Antibody design against the FAD assembly factor SdhE

The target is SdhE from Alphaproteobacteria: MTLDHMRLPGNRQAGGKMEEHEERLRKLRMRSWRRGIKEMDLILGPFSDSEIEAMSPADLDLYEVLLNENDQDLYPWITARFSGNHPGPEQFSALLDRVADFARDRLAKKN

The starting antibody Fv, numbered sequentially along each chain: VH: QVQLQESGPGLVAPSQSLSITCTVSGFSLTKSTYNWVRQPPGKGLEWLGMILILGLILYNSALKSRLSISKDNSKSQVFLKMNSLHTDDTARYYCARVQRADSDYWGQGTTVTVSS VL: DIVLTQSPASLSASVGETVTITCRASGNIPFAVAWYQQKQGKSPQLLVYYTDILFDGVPSRFSGSGSGTQYSLKINSLQPDDFGSYYCQHEYLDETFGGGTKLEIK

Computed backbone of the complex, before any changes:
Amino acid sequence: MTLDHMRLPGNRQAGGKMEEHEERLRKLRMRSWRRGIKEMDLILGPFSDSEIEAMSPADLDLYEVLLNENDQDLYPWITARFSGNHPGPEQFSALLDRVADFARDRLAKKN
Amino acid sequence: QVQLQESGPGLVAPSQSLSITCTVSGFSLTKSTYNWVRQPPGKGLEWLGMILILGLILYNSALKSRLSISKDNSKSQVFLKMNSLHTDDTARYYCARVQRADSDYWGQGTTVTVSS
Amino acid sequence: DIVLTQSPASLSASVGETVTITCRASGNIPFAVAWYQQKQGKSPQLLVYYTDILFDGVPSRFSGSGSGTQYSLKINSLQPDDFGSYYCQHEYLDETFGGGTKLEIK
Repeated sequence: MTLDHMRLPGNRQAGGKMEEHEERLRKLRMRSWRRGIKEMDLILGPFSDSEIEAMSPADLDLYEVLLNENDQDLYPWITARFSGNHPGPEQFSALLDRVADFARDRLAKKN
Repeated sequence: QVQLQESGPGLVAPSQSLSITCTVSGFSLTKSTYNWVRQPPGKGLEWLGMILILGLILYNSALKSRLSISKDNSKSQVFLKMNSLHTDDTARYYCARVQRADSDYWGQGTTVTVSS
Repeated sequence: DIVLTQSPASLSASVGETVTITCRASGNIPFAVAWYQQKQGKSPQLLVYYTDILFDGVPSRFSGSGSGTQYSLKINSLQPDDFGSYYCQHEYLDETFGGGTKLEIK
């Protein structure tokens, strides 16, 4: 349960796809920023803030499924790509490449 | 129960290096991110860098050429090294364990004075 | 690099008043803002993270808000224990702090 629900405004009109989409994006950003380890916050959080609004519906669905994976799996899947290796499930391969490309430049600047 | 305690040299000459050790007790070093923050006398907080759970290290970009952060899990210690000291590096240096939604622990800090 | 500018730099207020401290970012930092309190001679303590999530044990009279480049910390019904310095921090690109706001008793 994210805290975003607790700060929602009063009653809304039912059925708006735009409102439903915006709420989905907000929940996905929160799930991206509140990981079990800080390393994953710094990888997924900024990626979500920058990239998910423009994703196709299919890519957004896949991103949501990726967020269900454990950080112990996600971290090596993503960071191995910094060295040219591409581990992890094939269904995530292109998405993991995209996440890794986004993270590499950011983390290299700070490292 | 969790305690962080910084120890450092106190007084250091310009152009030398400082090394500060953060000793952690009451918690496993391998399960937390550790930050280094400093505060010059009468001034605000300045983030120096952090060492993350899986070993990623991030630095304040303005200072990164002079900083080194490391840890020794077997000794429950986190280390800060800063080279090429200036008098402007005079400050209270803190280590902090910050785990969002869980806990926020800071050491009491150690003062380092850079003076001829 | 993103620079955080806090205002005001100092503020005098009486017990029972409501105050607002602001933090302006030089670039967009969507929701990745934390607020710290530091009492004289003590280490900083986390109050708020991710714009408006209160850290455990923080009284509900503290609240955070904002988006984009403008963020605020509001303190309702000031108590004697609230006087001290306040810092915003962004978590978007690095962990940079704002310059601080000193809150003094009037």

Every structure and every effect on binding described here is a computational prediction, not a measurement.

1. The first mutant combines heavy-chain Leu54→Phe in CDR-H2 with light-chain Glu91→Asp in CDR-L3. Leu54 lies against target Ile37, Glu39 and Tyr75, while Glu91 forms a salt bridge with target Lys38. Predicted affinity is higher, and the mutant becomes the incumbent, the design on which later mutants are built. In a shifted pose, Phe54 also reaches target Gln72 and Pro76, and Asp91 keeps the bridge while adding a backbone hydrogen bond to Lys38. Either mutation could account for the gain.

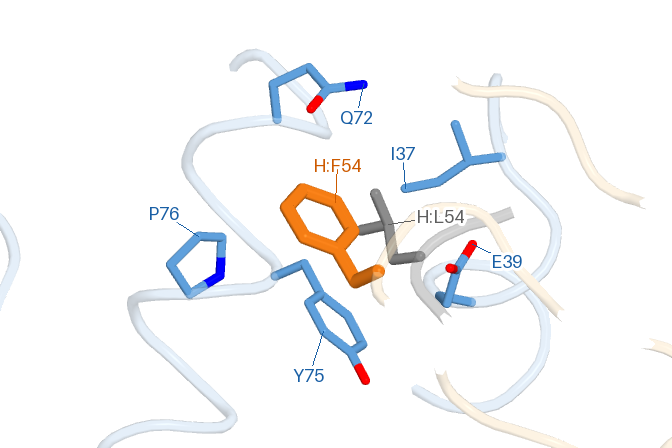
Heavy-chain Leu54→Phe beside target Ile37, Glu39, Gln72, Tyr75 and Pro76, with the old side chain gray, the new one orange and target residues blue. Here and below, any dashes link polar atoms that lie close in one sampled model; some don't hold up in repeat predictions, and the text doesn't count them.

2. Light-chain Phe31→Met replaces a CDR-L1 ring that rests on target Trp33. The change is expected to hurt, so Phe31 stays. Methionine finds no lasting contact, and heavy-chain Arg100 loses a salt bridge to target Asp41. A flexible chain probably fits the tryptophan less well than a flat ring.

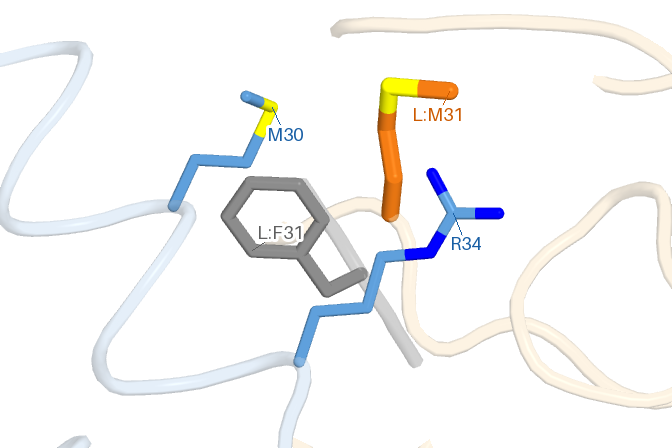
Light-chain Phe31→Met near target Met30 and Arg34, with the old binder laid onto the new pose.

3. Three heavy-chain mutations come together: Leu52→Gln and Tyr59→Trp in CDR-H2, and Ala101→Ser in CDR-H3. Only Leu52 has steady contacts, with target Lys38 and Glu39. The calculation strongly disfavors the mutant, which is discarded. It cannot be placed on the target with confidence, so the cause is uncertain, though the loss of leucine's nonpolar packing is plausible.

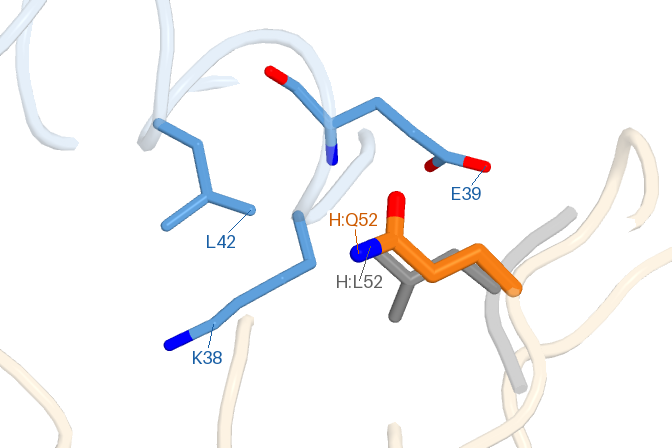
Heavy-chain Leu52→Gln near target Lys38, Glu39 and Leu42, with the mutant laid onto the earlier design's pose.

4. Heavy-chain Arg100→Gly in CDR-H3 is paired with light-chain Leu93→Tyr in CDR-L3. Arg100 bridges to target Asp41, close to the like-charged Lys38, and Leu93 touches target Pro46. The pair comes out behind in the prediction and is dropped. The pose moves, Gly100 merely grazes target Gly36 and Lys38, and Tyr93 lies against target Arg106 and Lys110. Losing the salt bridge may be the cost, but the mutations are not tested separately here.

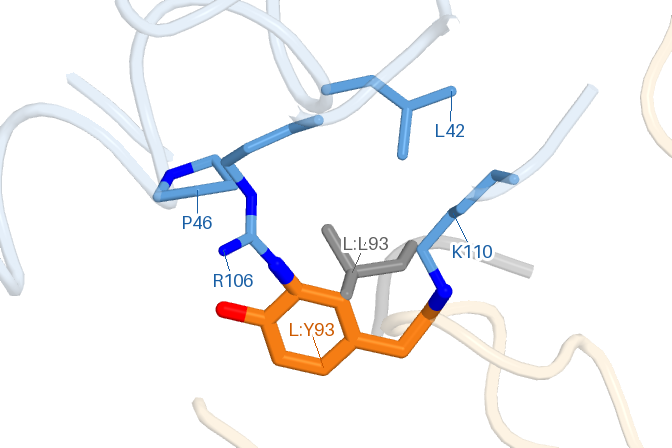
Light-chain Leu93→Tyr with target Leu42, Pro46, Arg106 and Lys110.

5. This mutant carries heavy-chain Phe54→Ile and Leu56→Ile, with light-chain Ala32→Arg in CDR-L1. Phe54 covers the patch around target Ile37 and Tyr75, Leu56 brushes target Leu42, Tyr75 and Leu107, and Ala32 has no steady partner. Favored by the calculation, the mutant becomes the incumbent. The antibody settles differently, with Ile54 on target Tyr75, Thr79 and Phe82, and Ile56 on Phe82 and Leu107. Arg32 lies against target Trp33, hydrogen-bonds to its backbone and bridges to Asp41, which heavy-chain Arg100 releases. Both the nonpolar packing and the new charge pair may contribute.

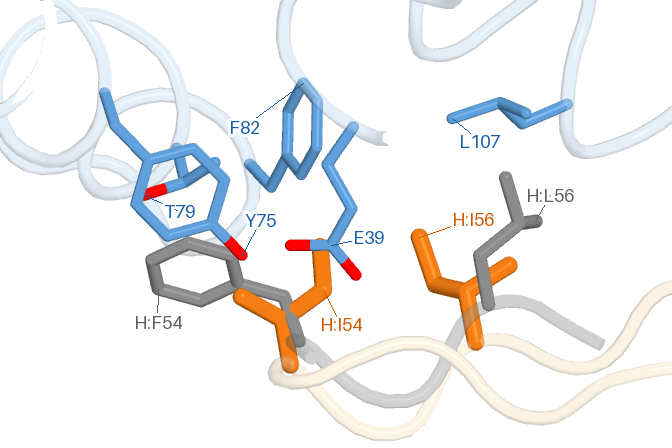
Heavy-chain Phe54→Ile and Leu56→Ile with target Glu39, Tyr75, Thr79, Phe82 and Leu107, the old binder laid onto the new pose.

6. Light-chain Leu93→Tyr now appears alone. In the current pose, Leu93 makes only a backbone hydrogen bond to target Lys110. The mutation is expected to help and is carried forward. Tyrosine keeps that bond, packs against target Trp33 and Pro46, and hydrogen-bonds to Asp49, a site that apparently suits a ring with a polar tip. It found other partners in mutant 4, so a mutation must be judged in its context.

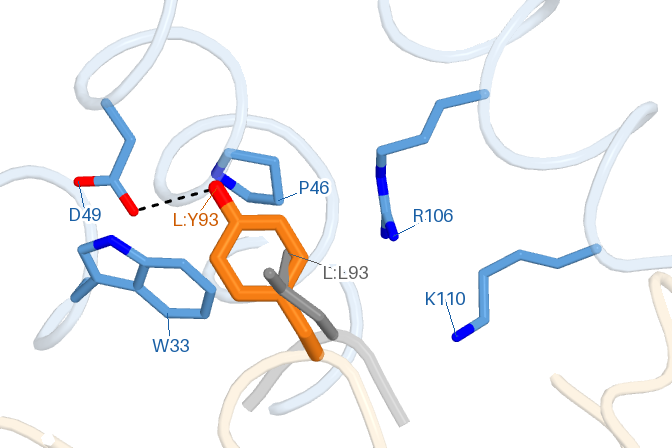
Light-chain Leu93→Tyr with target Trp33, Pro46, Asp49, Arg106 and Lys110.

7. Heavy-chain Ala101→Glu accompanies light-chain Tyr50→Phe in CDR-L2. Ala101 skims target Gly36, Lys38 and Asp41. Tyr50 packs against target Arg34, Gly36 and Asp41, hydrogen-bonding to Asp41 and the Gly36 backbone. Predicted affinity is lower, and the incumbent stands. Phe50, lacking the hydroxyl, loses those bonds and touches target Met30 and Arg34. Glu101 bonds to the Gly36 backbone but brings negative charge near Asp41. Either change could be responsible.

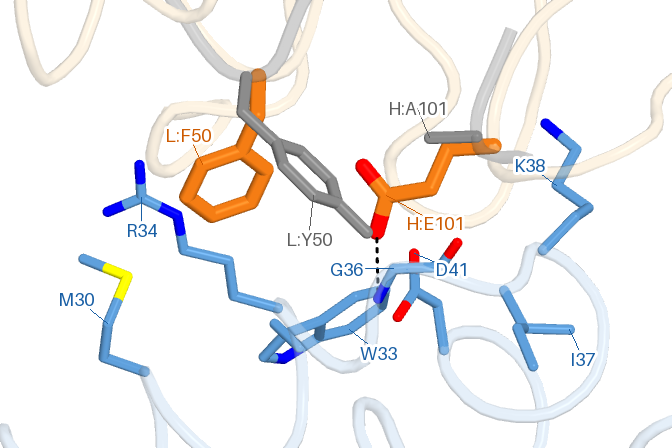
Light-chain Tyr50→Phe and heavy-chain Ala101→Glu with target Met30, Trp33, Arg34, Gly36, Ile37, Lys38 and Asp41.

8. Heavy-chain Ile54→Leu and light-chain Arg32→Trp alter the residues facing target Tyr75, Thr79 and Phe82 on one side and Trp33 and Asp41 on the other. The combination is predicted to be very harmful and is rejected. Leu54 retains only Tyr75, and Trp32 has no stable contact. Tryptophan cannot replace a salt bridge, though the reduced packing at heavy-chain 54 may also matter.

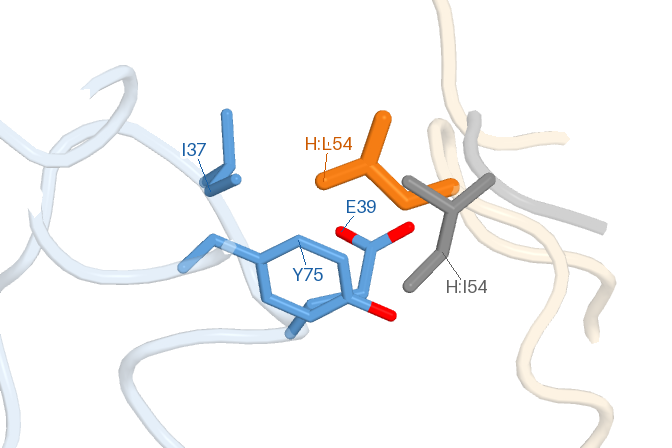
Heavy-chain Ile54→Leu near target Ile37, Glu39 and Tyr75, with the old binder laid onto the new pose.

9. Light-chain Tyr93→Glu puts an acid in place of the ring that meets target Trp33, Pro46 and Asp49. The calculation disfavors it, and tyrosine remains. Only the backbone bond to target Lys110 survives. Glutamate probably offers too little packing surface, and its charge is a poor match for Asp49.

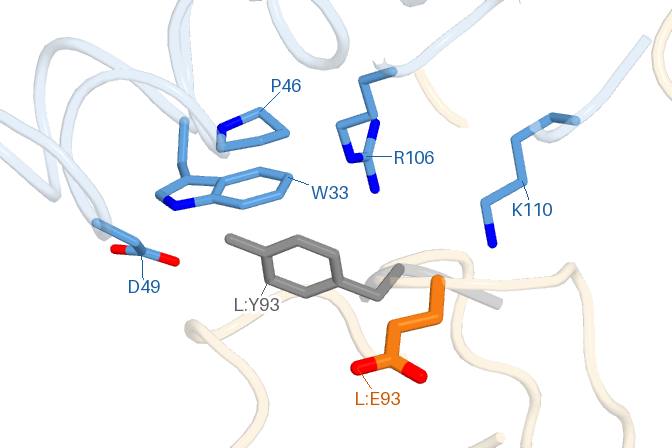
Light-chain Tyr93→Glu with target Trp33, Pro46, Asp49, Arg106 and Lys110.

10. Light-chain Tyr93→Trp presents a larger ring to the same target residues. This mutant comes out behind in the prediction and is set aside. Yet Trp93 keeps tyrosine's partners, including the hydrogen bond to Asp49, and adds target Arg106. The contacts do not explain the result, and more of them need not mean a better design.

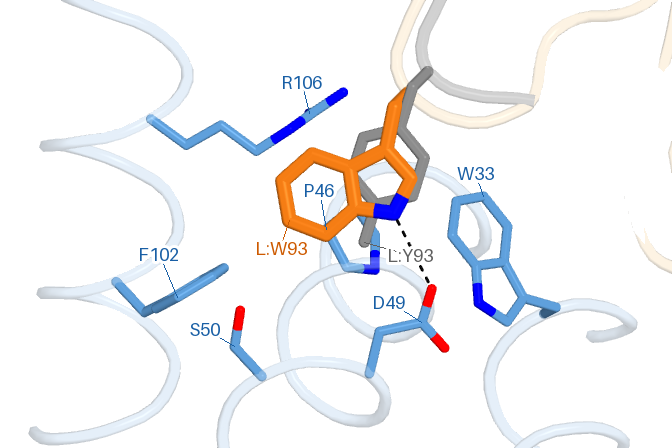
Light-chain Tyr93→Trp with target Trp33, Pro46, Asp49, Ser50, Phe102 and Arg106.

11. Light-chain Thr51→Ala shortens a CDR-L2 residue with no steady hold on the target. It is predicted to be harmless but offers no clear gain, so the incumbent is kept. Alanine makes no lasting contact either, which probably explains the indifference.

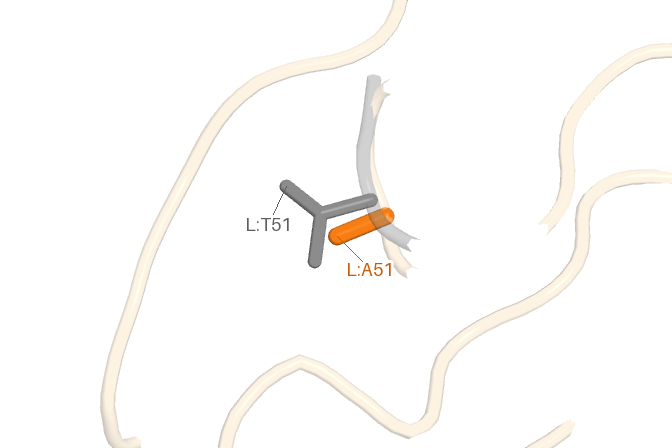
Light-chain Thr51→Ala, with no target residue close enough to be drawn.

12. Light-chain Arg32→Ser shortens the side chain that spans target Trp33 and Asp41. Predicted affinity is far lower, and arginine stays. Serine no longer engages the target, and light-chain Tyr93 also comes off Trp33. This lone mutation isolates the importance of Arg32, whose reach and charge appear to outweigh its closeness to the positive target Lys38.

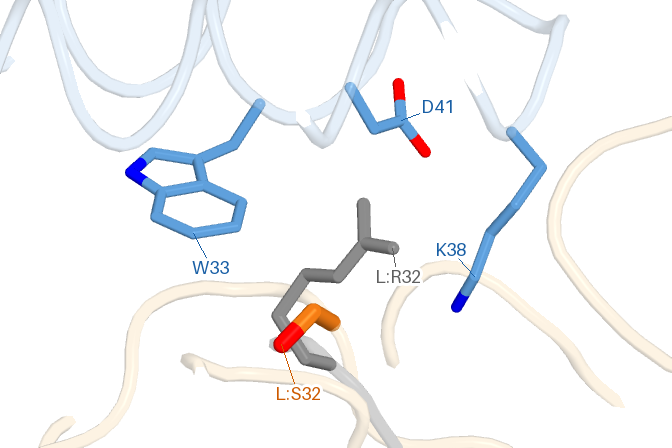
Light-chain Arg32→Ser with target Trp33, Lys38 and Asp41.

13. Heavy-chain Thr33→Asn in CDR-H1 is combined with heavy-chain Ile54→Tyr. Thr33 hydrogen-bonds to target Glu39, and Ile54 sits on Tyr75, Thr79 and Phe82. The pair is expected to hurt badly and is not kept. In an altered pose, Asn33 loses the hydrogen bond, and Tyr54 lies on target Ile37, Glu39 and Tyr75, much as leucine and phenylalanine did early on. Giving up either the bond or the Phe82 patch could explain the drop.

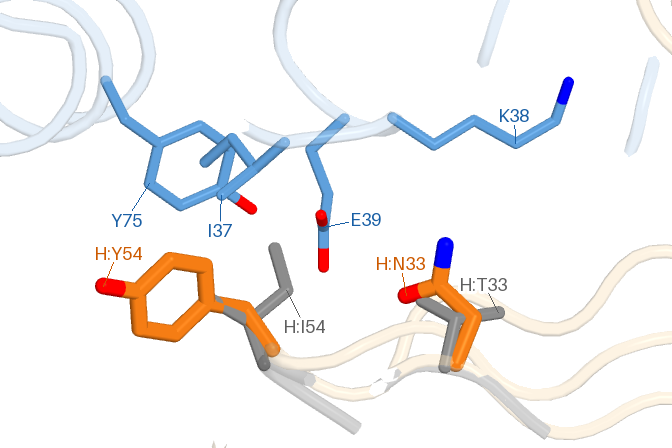
Heavy-chain Ile54→Tyr and Thr33→Asn with target Ile37, Lys38, Glu39 and Tyr75, the old binder laid onto the new pose.

14. Light-chain Arg32→Gln and Tyr93→Leu change residues that both touch target Trp33 and that bond to Asp41 and Asp49, respectively. The mutant falls far behind in the prediction and is discarded. Gln32 preserves the Trp33 packing and backbone bond but loses Asp41, while Leu93 keeps only its backbone bond to target Lys110. The result suggests a need for positive charge at 32, although mutant 6 shows that leucine at 93 has its own predicted cost.

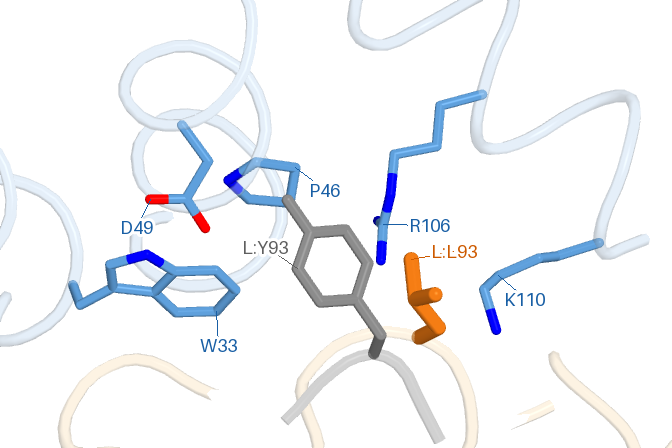
Light-chain Tyr93→Leu with target Trp33, Pro46, Asp49, Arg106 and Lys110.

15. Heavy-chain Arg100→Trp is joined by light-chain Tyr50→Asp. Arg100 now makes a backbone-to-backbone hydrogen bond with target Lys38, and Tyr50 contacts target Arg34, Gly36 and Asp41. The calculation strongly disfavors the pair, leaving the incumbent in place. Trp100 has no steady contact. Asp50 gains a salt bridge to Arg34 but gives up Gly36 and Asp41, so the new charge pair seems unable to offset the combined losses.

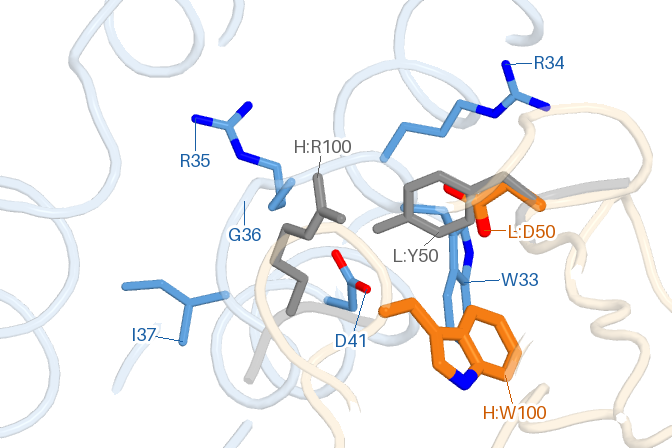
Light-chain Tyr50→Asp and heavy-chain Arg100→Trp with target Trp33, Arg34, Arg35, Gly36, Ile37 and Asp41.

16. Heavy-chain Ile57→Leu changes a CDR-H2 residue that only grazes target Asn111. Predicted affinity is lower, so isoleucine is retained. Leucine grazes Asn111 too, and the local contacts give no explanation. Light-chain Tyr93 loses its backbone bond to target Lys110, which may reflect an indirect effect.

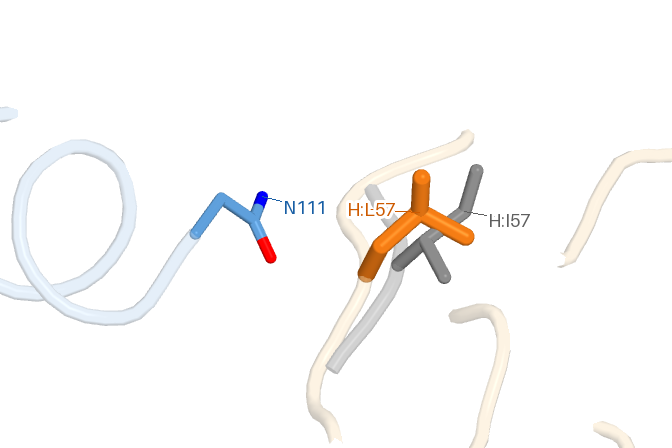
Heavy-chain Ile57→Leu beside target Asn111.

17. Light-chain Tyr50→Val removes the ring and hydroxyl that engage target Arg34, Gly36 and Asp41. It is predicted to be very harmful and is rejected. Valine touches only Arg34. Phenylalanine, aspartate and valine all lose the Gly36 and Asp41 hydrogen bonds, suggesting that this site needs a hydroxyl held out at the length of a ring.

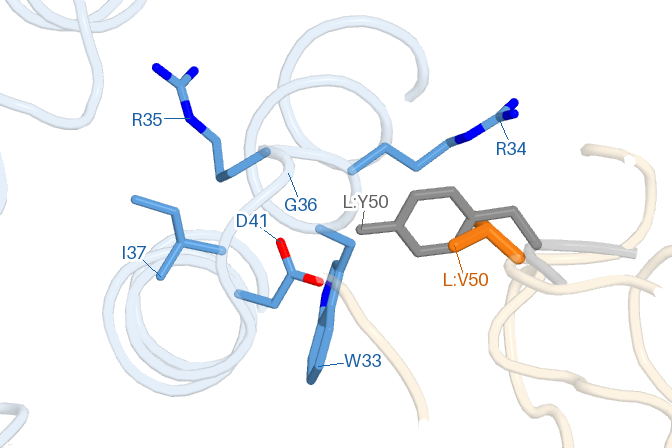
Light-chain Tyr50→Val with target Trp33, Arg34, Arg35, Gly36, Ile37 and Asp41.

18. Heavy-chain Ile57→Lys comes with light-chain Ile29→Val and Pro30→Asn in CDR-L1. Ile57 brushes target Asn111, and the other two have no steady contacts. Predicted affinity is essentially unchanged, and the incumbent stays. Lys57 and Val29 do not engage the target, while Asn30 just reaches target Trp33. These positions seem peripheral, although opposing effects could cancel.

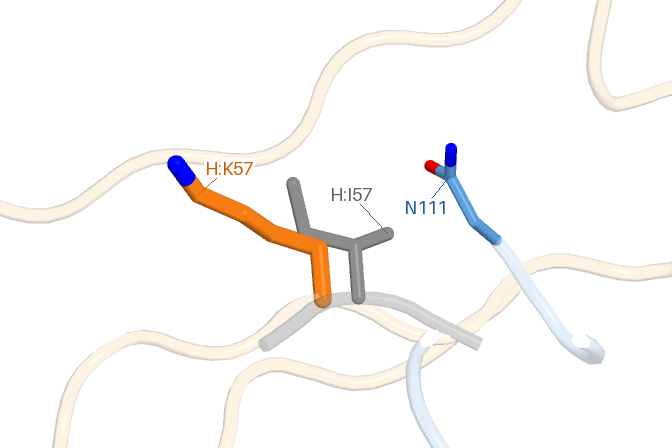
Heavy-chain Ile57→Lys near target Asn111.

The best design is mutant 6: VH: QVQLQESGPGLVAPSQSLSITCTVSGFSLTKSTYNWVRQPPGKGLEWLGMILIIGIILYNSALKSRLSISKDNSKSQVFLKMNSLHTDDTARYYCARVQRADSDYWGQGTTVTVSS VL: DIVLTQSPASLSASVGETVTITCRASGNIPFRVAWYQQKQGKSPQLLVYYTDILFDGVPSRFSGSGSGTQYSLKINSLQPDDFGSYYCQHDYYDETFGGGTKLEIK

It carries heavy-chain Leu54→Ile and Leu56→Ile, and light-chain Ala32→Arg, Glu91→Asp and Leu93→Tyr. Its interface is modelled with confidence, and its predicted affinity is far higher than that of the starting antibody.

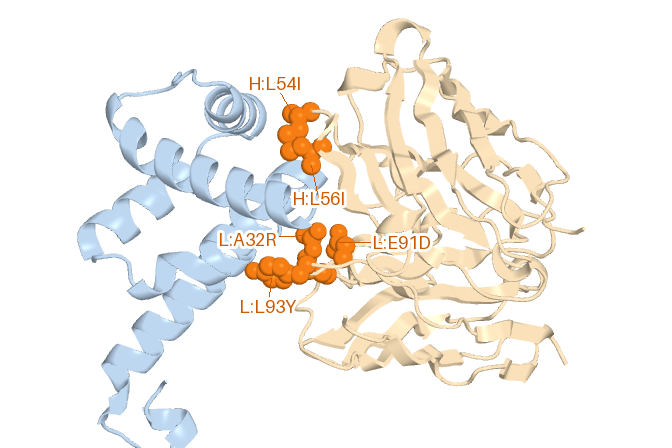
The final complex, with the target pale blue, the binder pale orange and side chains that differ from the start as orange spheres.

The predictions favor an antibody that grips the target from Trp33 to Asp41 with both packing and polar bonds. The clearest preferences are light-chain Arg32, reaching Trp33 and Asp41, and light-chain Tyr50, bonding to Gly36 and Asp41. They also favor light-chain Phe31 against Trp33, and light-chain Tyr93 against Trp33, Pro46 and Asp49.

Other features of the best design are not tested singly. Light-chain Asp91 and Glu95 supply negative charge to target Lys38, and heavy-chain Thr33 hydrogen-bonds to Glu39. Heavy-chain Ile54 and Ile56 offer branched nonpolar side chains to the surface formed by target Tyr75, Thr79, Phe82 and Leu107.

The predictions argue against short or uncharged replacements at light-chain 32, removing the tyrosine at light-chain 50, and using an acid, a leucine or a larger ring at light-chain 93. Light-chain 51 appears to tolerate a smaller side chain, but even conservative changes at the edge, such as heavy-chain Ile57→Leu, can lower predicted affinity.